# Interface mutations in a minibinder against the Stabilin-1 FAS1 domain

The target was a FAS1 domain of mouse Stabilin-1.

Target sequence: KKTVGQILASTEVFTRFETILENCGLPSILDGPGPFTVFAPSNEAVDSLRDGRLIYLFTAGLSKLQELVRYHIYNHGQLTVEKLISKGRVLTMANQVLTVNISEGGRILLGPGGIPVRRVDVPAANGVIHMLEGIL

Starting minibinder sequence: SLSEAELEEYRQRMRERFRAFLLEQAERLGISEEEIDELADMFAEYLRLNRFSARKMEHHFEFLKSQIRLPGLKVEDLYAFFETQFELARANQ

The two are predicted to dock like this:
């Protein structure tokens, strides 16, 4: 069974996020013991940043990129969608709160931007992945 | 797995593909053939310093293409990206 890091590295829908993880300057932890909950944007979600914001973060904004990556990781447990909903708030690895809300249509929305979750509860050996439609 | 010689050959093919892509974008970016060659060389060095497998080279090529196609991207952003990535790769030695 693959770790979170292995799933992100081997799954075509996550190649943009994997590139970010690989080149942001943070040590790789997602193959470690965990358990982790990772909010992973799809390639479509990453590509939706049309203002050039992302490449700028690799240049002058590297510390901000690292904090953005950490905001997508919960390093204190495996939070299934049911646990996410019941908690309502998650303190991510960025030491920032990620709010969990539900839209009128029953979609899970994360953070102040209301980022929808497209796919929940992707299982990994050391955690769980939730696929996002945007970047938090 | 590929030998170092095979990886170097792959990197040179990726360099030429990136160069060809930059030629397609040259009018919009306002870059000369000299700048295109410089950026292509920087891309090849980026791939080498990170010791990317062929698969990773392809992913990073697709990533950069997606960013370069954005209307707000300027050539200075590309130079800055490669400079930053060179610094990161060397710091991890």
């Amino acid at each position: 069974k693959k770790t979170v890091g292995q799933i992100l590295a081997s799954t075509e829908v996550f190649t943009r996020f994997e590139t970010i993880l690989e080149n942001c300057g943070l040590p790789s932890i997602l193959d470690g013991p965990g358990p982790f909950t990772v909010f992973a944007p799809s390639n479509e979600a990453v590509d939706s940043l049309r203002d050039g914001r992302l490449i700028y973060l690799f240049t002058a904004g590297l510390s901000k990129l690292q904090e953005l990556v950490r905001y997508h990781i919960y390093n204190h447990g495996q939070l299934t969608v049911e646990k996410l909903i019941s908690k309502g708030r998650v303190l991510t690895m960025a030491n920032q709160v990620l709010t969990v809300n539900i839209s009128e249509g029953g979609r899970i929305l994360l953070g102040p931007g209301g980022i929808p979750v497209r796919r929940v509860d992707v299982p990994a050996a050391n955690g769980v992945i939730h696929m996002l439609e945007g970047i938090l | 797995s590929l030998s170092e010689a095979e990886l170097e050959e792959y990197r040179q093919r990726m360099r030429e593909r990136f160069r060809a892509f930059l030629l397609e974008q040259a009018e919009r970016l306002g870059i000369s053939e000299e700048e295109i060659d410089e950026l292509a060389d920087m891309f090849a060095e980026y791939l080498r310093l990170n010791r990317f497998s062929a698969r990773k080279m392809e992913h990073h090529f697709e990533f950069l293409k997606s960013q370069i196609r954005l209307p707000g991207l300027k050539v200075e952003d590309l130079y800055a990206f490669f400079e930053t990535q060179f610094e990161l790769a060397r710091a991890n030695q």

Every structure and binding outcome described here was predicted by computation, and none was measured.

## Helices 3 and 4 and their connecting loop

The first variant combined Gln67 to Ser in binder helix 3 with Thr84 to Lys in helix 4, which hurt predicted binding. Gln67 had grazed target Leu54 and Ile55, while Thr84 had rested against target Phe58 and Thr59. The variant could not be placed reliably on the target, so neither mutation could be singled out, and the starting design was retained.

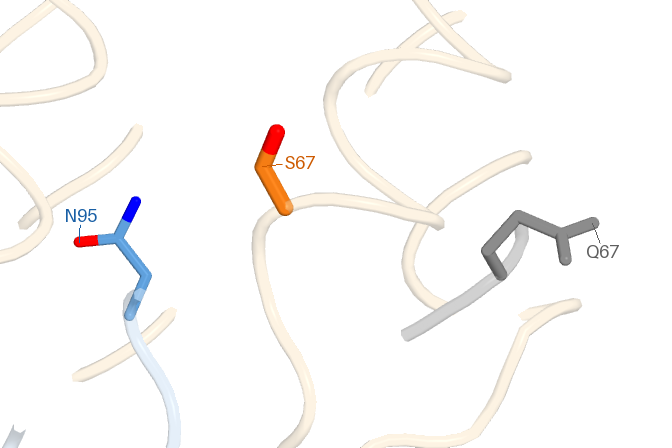
Gln67 to Ser near target Asn95, with the old binder overlaid on the new pose, the old side chain in gray, the new one in orange and the target in blue. Each close-up shows one of several predicted models, with close polar atoms joined by dashes; the text goes by what most predictions agree on, which may be fewer bonds.

The variant carrying Leu70 to Lys in the connecting loop and Asn92 to Arg in helix 4 was expected to bind more tightly than the starting design. Leu70 had lain against target Arg50, whereas Lys70 hydrogen-bonded to the backbone of target Asp47 and Leu49 and contacted Asp51. A lysine amine suits exposed carbonyls in an acidic loop, and this probably explained the gain, since binder position 92 made no lasting contact in either form. Both mutations were kept.

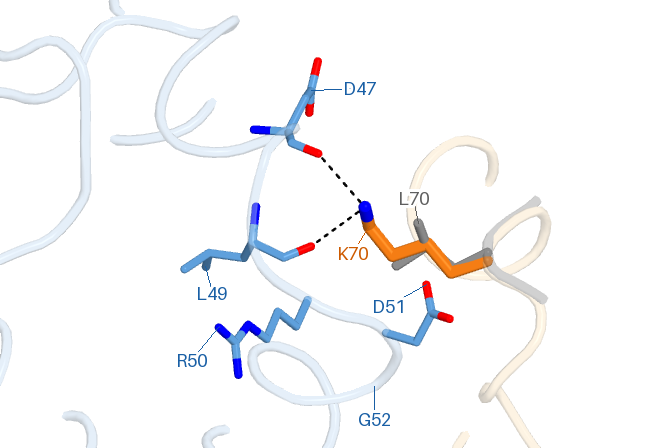
Leu70 to Lys, with target Asp47, Leu49, Arg50, Asp51 and Gly52.

## The face of helix 3

After His60 to Trp, modelled binding was greatly reduced. His60 had sat against target Thr19 and hydrogen-bonded to Glu22 and Asn23 on the same target helix. No dependable arrangement emerged with tryptophan, suggesting that its larger ring did not fit this polar site. The mutation was discarded.

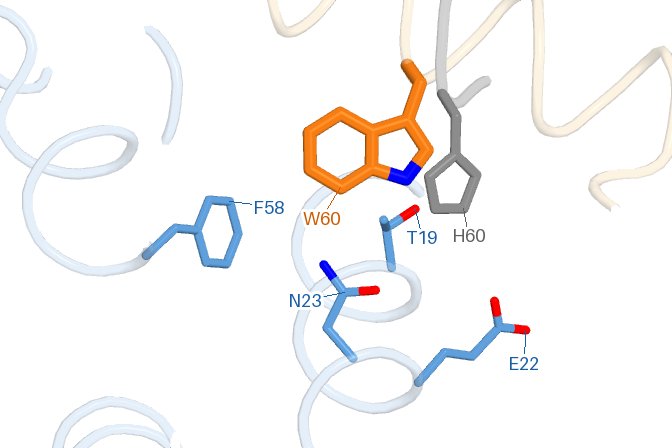
His60 to Trp, with target Thr19, Glu22, Asn23 and Phe58.

Under Ser66 to Asn and Gln67 to Ser in helix 3, together with Leu73 to Val in the following loop, predicted affinity went up. Asn66 settled against target Asp47, which serine had scarcely reached. The smaller Ser67 and Val73 both stayed against target Ile55, and binder His59 gained a hydrogen bond to target Glu12. The new sizes may have fitted the surface better, although no single contribution was isolated. All three were carried forward.

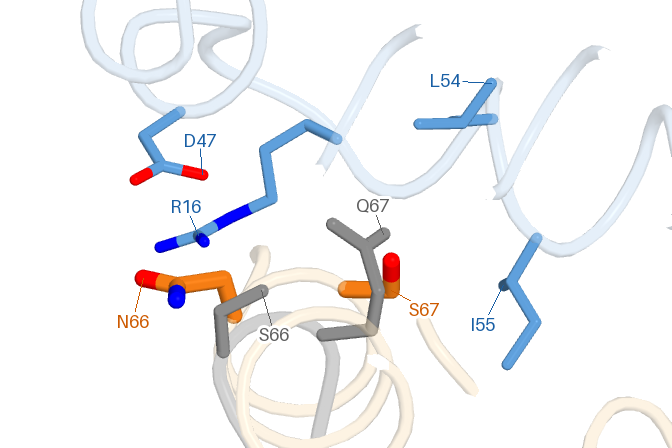
Gln67 to Ser and Ser66 to Asn, with target Arg16, Asp47, Leu54 and Ile55.

His59 to Asn, also in helix 3, made for a slightly better predicted binder and was adopted. Asparagine preserved the contact with target Thr15 but gave up the hydrogen bond to Glu12. That bond therefore seemed dispensable, and a compact polar side chain sufficient.

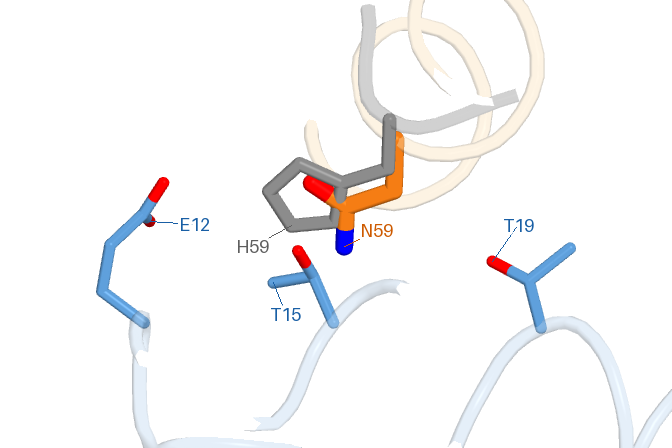
His59 to Asn, with target Glu12, Thr15 and Thr19.

Arg55 to Met and Phe63 to Ile in helix 3 were evaluated with Leu88 to Asn in helix 4, and severely hurt predicted binding. Arg55 had hydrogen-bonded to the backbone of target Ala9. Phe63 had nestled among target Arg16, Thr19, Ile20, Leu54 and Phe58, and Leu88 had covered target Gly25 and Leu62. The variant gave no credible complex and was dropped. Loss of nonpolar packing was a plausible cause, but the three effects could not be separated.

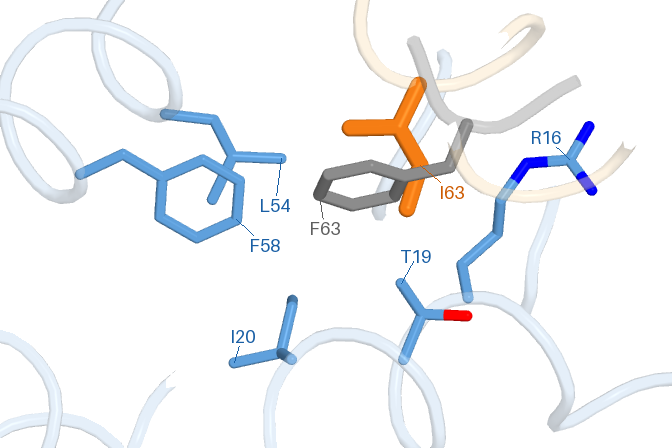
Phe63 to Ile, with target Arg16, Thr19, Ile20, Leu54 and Phe58.

## The loops and the outer surface

A variant with two loop mutations, Phe52 to Tyr and Lys70 to Gly, was expected to bind less tightly than the best design so far. Tyr52 gained a hydrogen bond to target Asn23, but binder His60 lost its own bond to that residue, and binder Arg55 and Pro71 lost bonds to the target backbone. Gly70 only brushed target Gly52 and had no side chain to reach the backbone of Asp47 and Leu49. The losses apparently outweighed the gains, and neither mutation was kept.

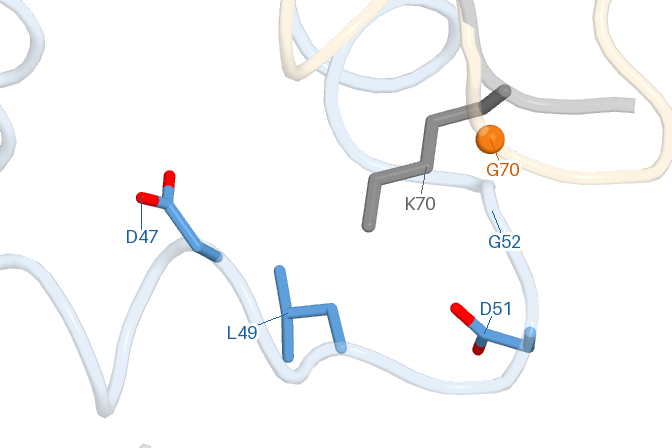
Lys70 to Gly, with target Asp47, Leu49, Asp51 and Gly52.

After Arg28 to Thr in helix 1 and Glu83 to Arg in helix 4, modelled binding improved, and both were retained. Neither position touched the target consistently before or after, so direct contacts did not explain the result. Elsewhere, binder Gly72 and Asp77 picked up contacts with target Tyr56, while the backbone bond between binder Pro71 and target Gly52 disappeared.

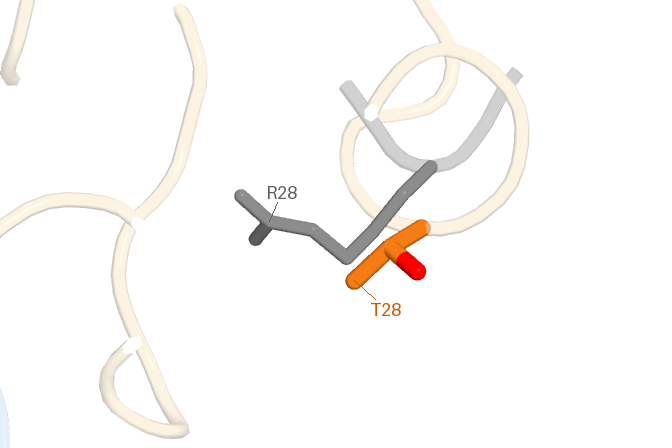
Arg28 to Thr, with no target residue near enough to be drawn.

## Contacts with the target's helices and acidic loop

Under Lys56 to Tyr and Asn66 to Trp in helix 3, with Leu88 to Gln in helix 4, predicted affinity fell sharply. The mutations removed a salt bridge to target Glu22, put a bulky ring where asparagine had met target Asp47, and replaced the leucine beside target Gly25 and Leu62 with a polar residue. Any of these could have explained why no reliable binding arrangement was found. The variant was set aside.

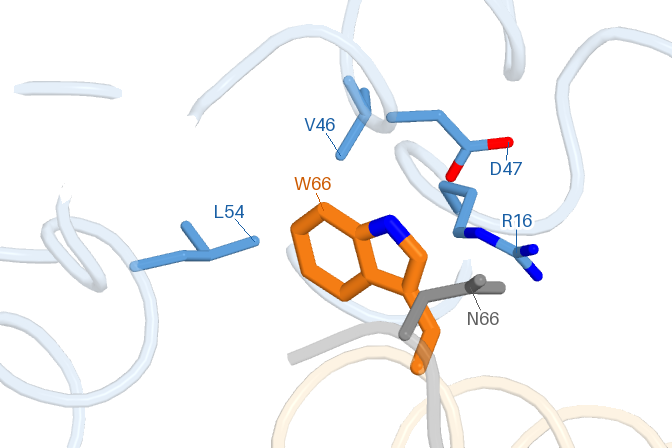
Asn66 to Trp, with target Arg16, Val46, Asp47 and Leu54.

Lys70 to Val, alone in the connecting loop, made for a far worse predicted binder. Valine lay against target Arg50, Asp51 and Gly52, but its side chain could not donate hydrogen bonds to the backbone of Asp47 and Leu49. The binder's Gly72 and Asp77 also lost contact with target Tyr56. Together with the leucine and glycine designs, this suggested that the target loop favored a long, positively charged donor over simple packing. Lys70 stayed.

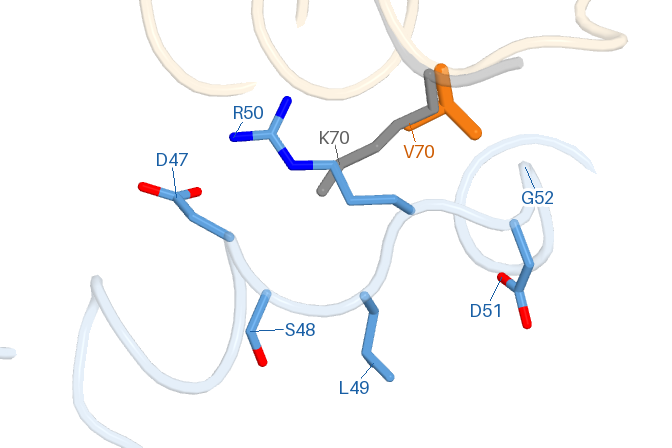
Lys70 to Val, with target residues Asp47 through Gly52.

Binding was next computed for Arg83 to Glu and Thr84 to Ile in helix 4, which weakened it. Glu83, the starting residue, still had no lasting target contact. Ile84 skimmed target Phe58 and Thr59, as threonine had, and now also Leu62, so the added hydrophobicity brought little packing. Contacts with target Tyr56 were again lost while others formed, leaving the cause unresolved. Both mutations were rejected.

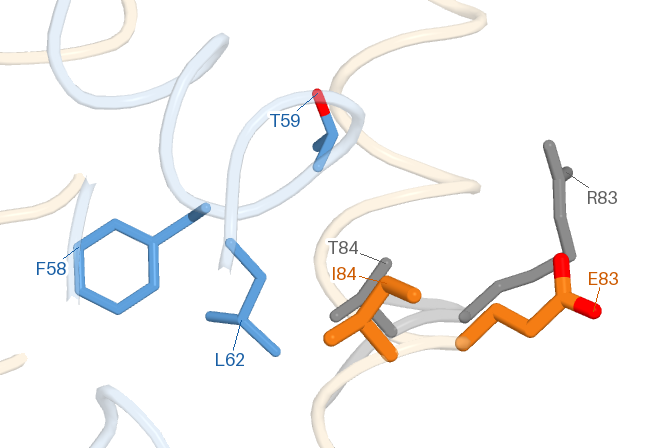
Thr84 to Ile and Arg83 to Glu, with target Phe58, Thr59 and Leu62.

## Polar positions in helices 2 and 3

The variant with Glu34 to Ala in helix 2 and Asn66 to Thr in helix 3 was expected to bind about as well as the best design so far. Position 34 had no regular partner on the target in either form. Thr66 kept the contact with target Asp47 and added a hydrogen bond to Arg16, while binder Phe63 lost its packing against that arginine. These changes may have offset each other, and the variant was not adopted.

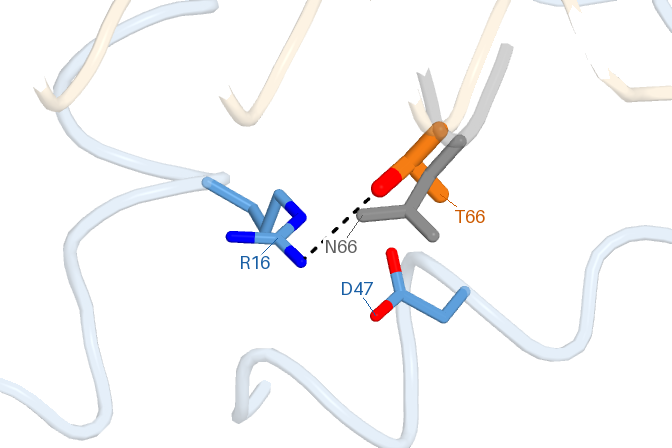
Asn66 to Thr, with target Arg16 and Asp47.

After His60 to Thr, modelled binding was essentially unchanged, and histidine was retained. Threonine only just reached target Thr19 and lost the hydrogen bonds to Glu22 and Asn23, but binder Phe52 and Tyr46, respectively, gained contacts with those two residues. The earlier tryptophan result thus seemed to reflect excess bulk more than missing hydrogen bonds.

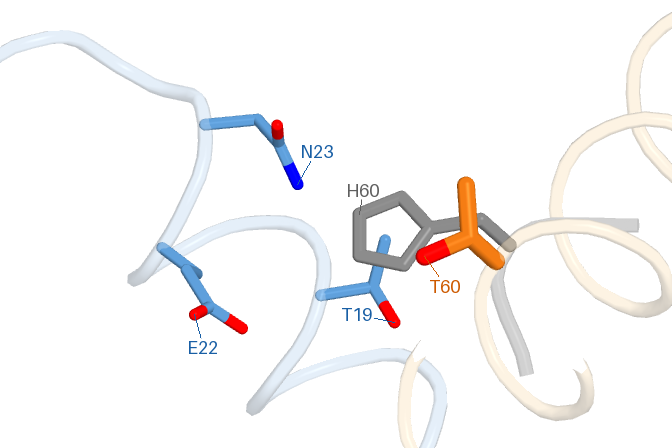
His60 to Thr, with target Thr19, Glu22 and Asn23.

## The surface around target Ile55 and Thr59

Under Val73 to Asn in the connecting loop, predicted affinity went down. Valine had lightly touched target Gly52, Ile55 and Tyr56, whereas asparagine contacted only Gly52. Binder Gly72 and Asp77 also parted from target Tyr56, and binder Leu88 from target Leu62. A polar amide probably suited this largely nonpolar edge less well, and valine was kept.

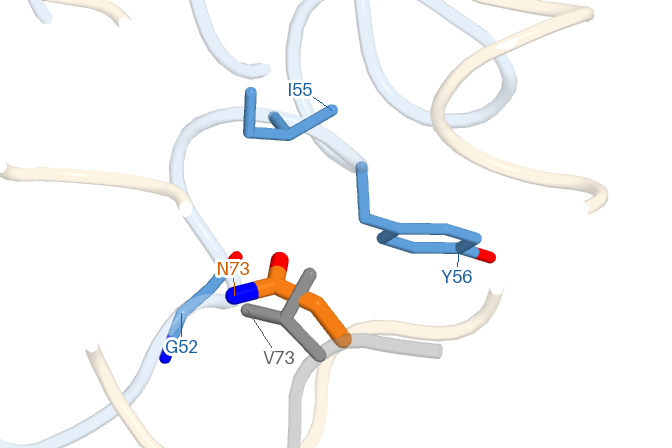
Val73 to Asn, with target Gly52, Ile55 and Tyr56.

Ile68 to Tyr in helix 3 with Asp77 to Tyr in helix 4 made for a worse predicted binder. Tyr68 packed more fully against target Ile55 than isoleucine had, and position 77 moved from target Tyr56 to Ile55 and Thr59. Binder Lys70 meanwhile shifted its packing from target Asp51 and Gly52 to Arg50, suggesting that the two rings disturbed the loop between them. Neither was carried forward.

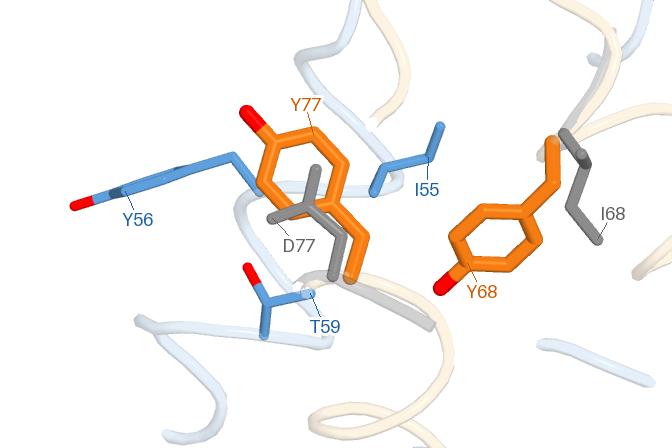
Asp77 to Tyr and Ile68 to Tyr, with target Ile55, Tyr56 and Thr59.

Phe52 to Leu, in the loop before helix 3, was evaluated with Thr84 to Lys in helix 4, and the pair helped predicted binding. Leu52 gave up faint contacts with target Glu22 and Asn23, while Lys84 added a glancing contact with target Leu62 to those with Phe58 and Thr59. The contacts with target Tyr56 were lost, so they appeared inessential. These changes did not account for the gain. Both mutations were kept, although Lys84 had earlier appeared in an unfavorable combination.

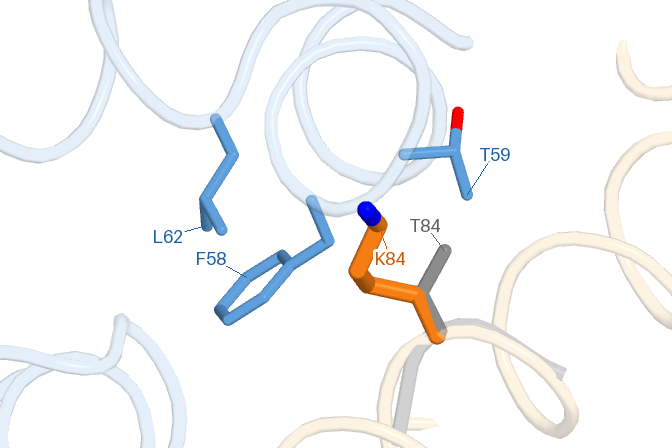
Thr84 to Lys, with target Phe58, Thr59 and Leu62.

## The interface as a whole

That variant was the best overall. It was predicted to bind far better than the starting design, with moderate confidence in the modelled interface. Its acquired residues were Thr28, Leu52, Asn59, Asn66, Ser67, Lys70, Val73, Arg83, Lys84 and Arg92.

Final minibinder sequence: SLSEAELEEYRQRMRERFRAFLLEQAETLGISEEEIDELADMFAEYLRLNRLSARKMENHFEFLKNSIRKPGVKVEDLYAFFRKQFELARARQ

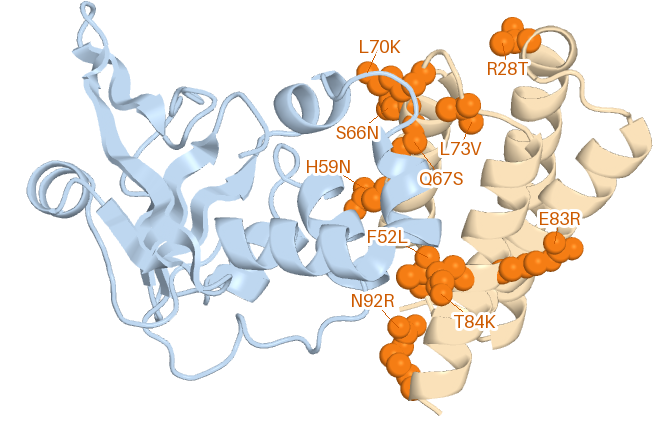
The final complex, with the target in pale blue, the binder in pale orange and side chains that differ from the start as orange spheres.

The predictions favored a nonpolar center, with binder Phe63 spanning two target helices, Phe81 against target Phe58 and Leu88 against target Leu62. Around it, binder Lys56 paired with target Glu22, Arg55 bonded to the backbone of target Ala9, and binder Tyr46, His60 and Gln85 bonded to target Asn23. Of these positions, only 60 was mutated alone, so the individual importance of the others remained uncertain.

The clearest preference was for lysine at binder position 70, donating hydrogen bonds to the backbone of target Asp47 and Leu49. The predictions also favored modestly sized polar residues at binder positions 59, 60, 66 and 67, and a small hydrophobic one at 73. They disfavored valine at 70, tryptophan at 60, asparagine at 73 and paired tyrosines at 68 and 77, as well as combinations that made position 88 polar while replacing Phe63 or Lys56.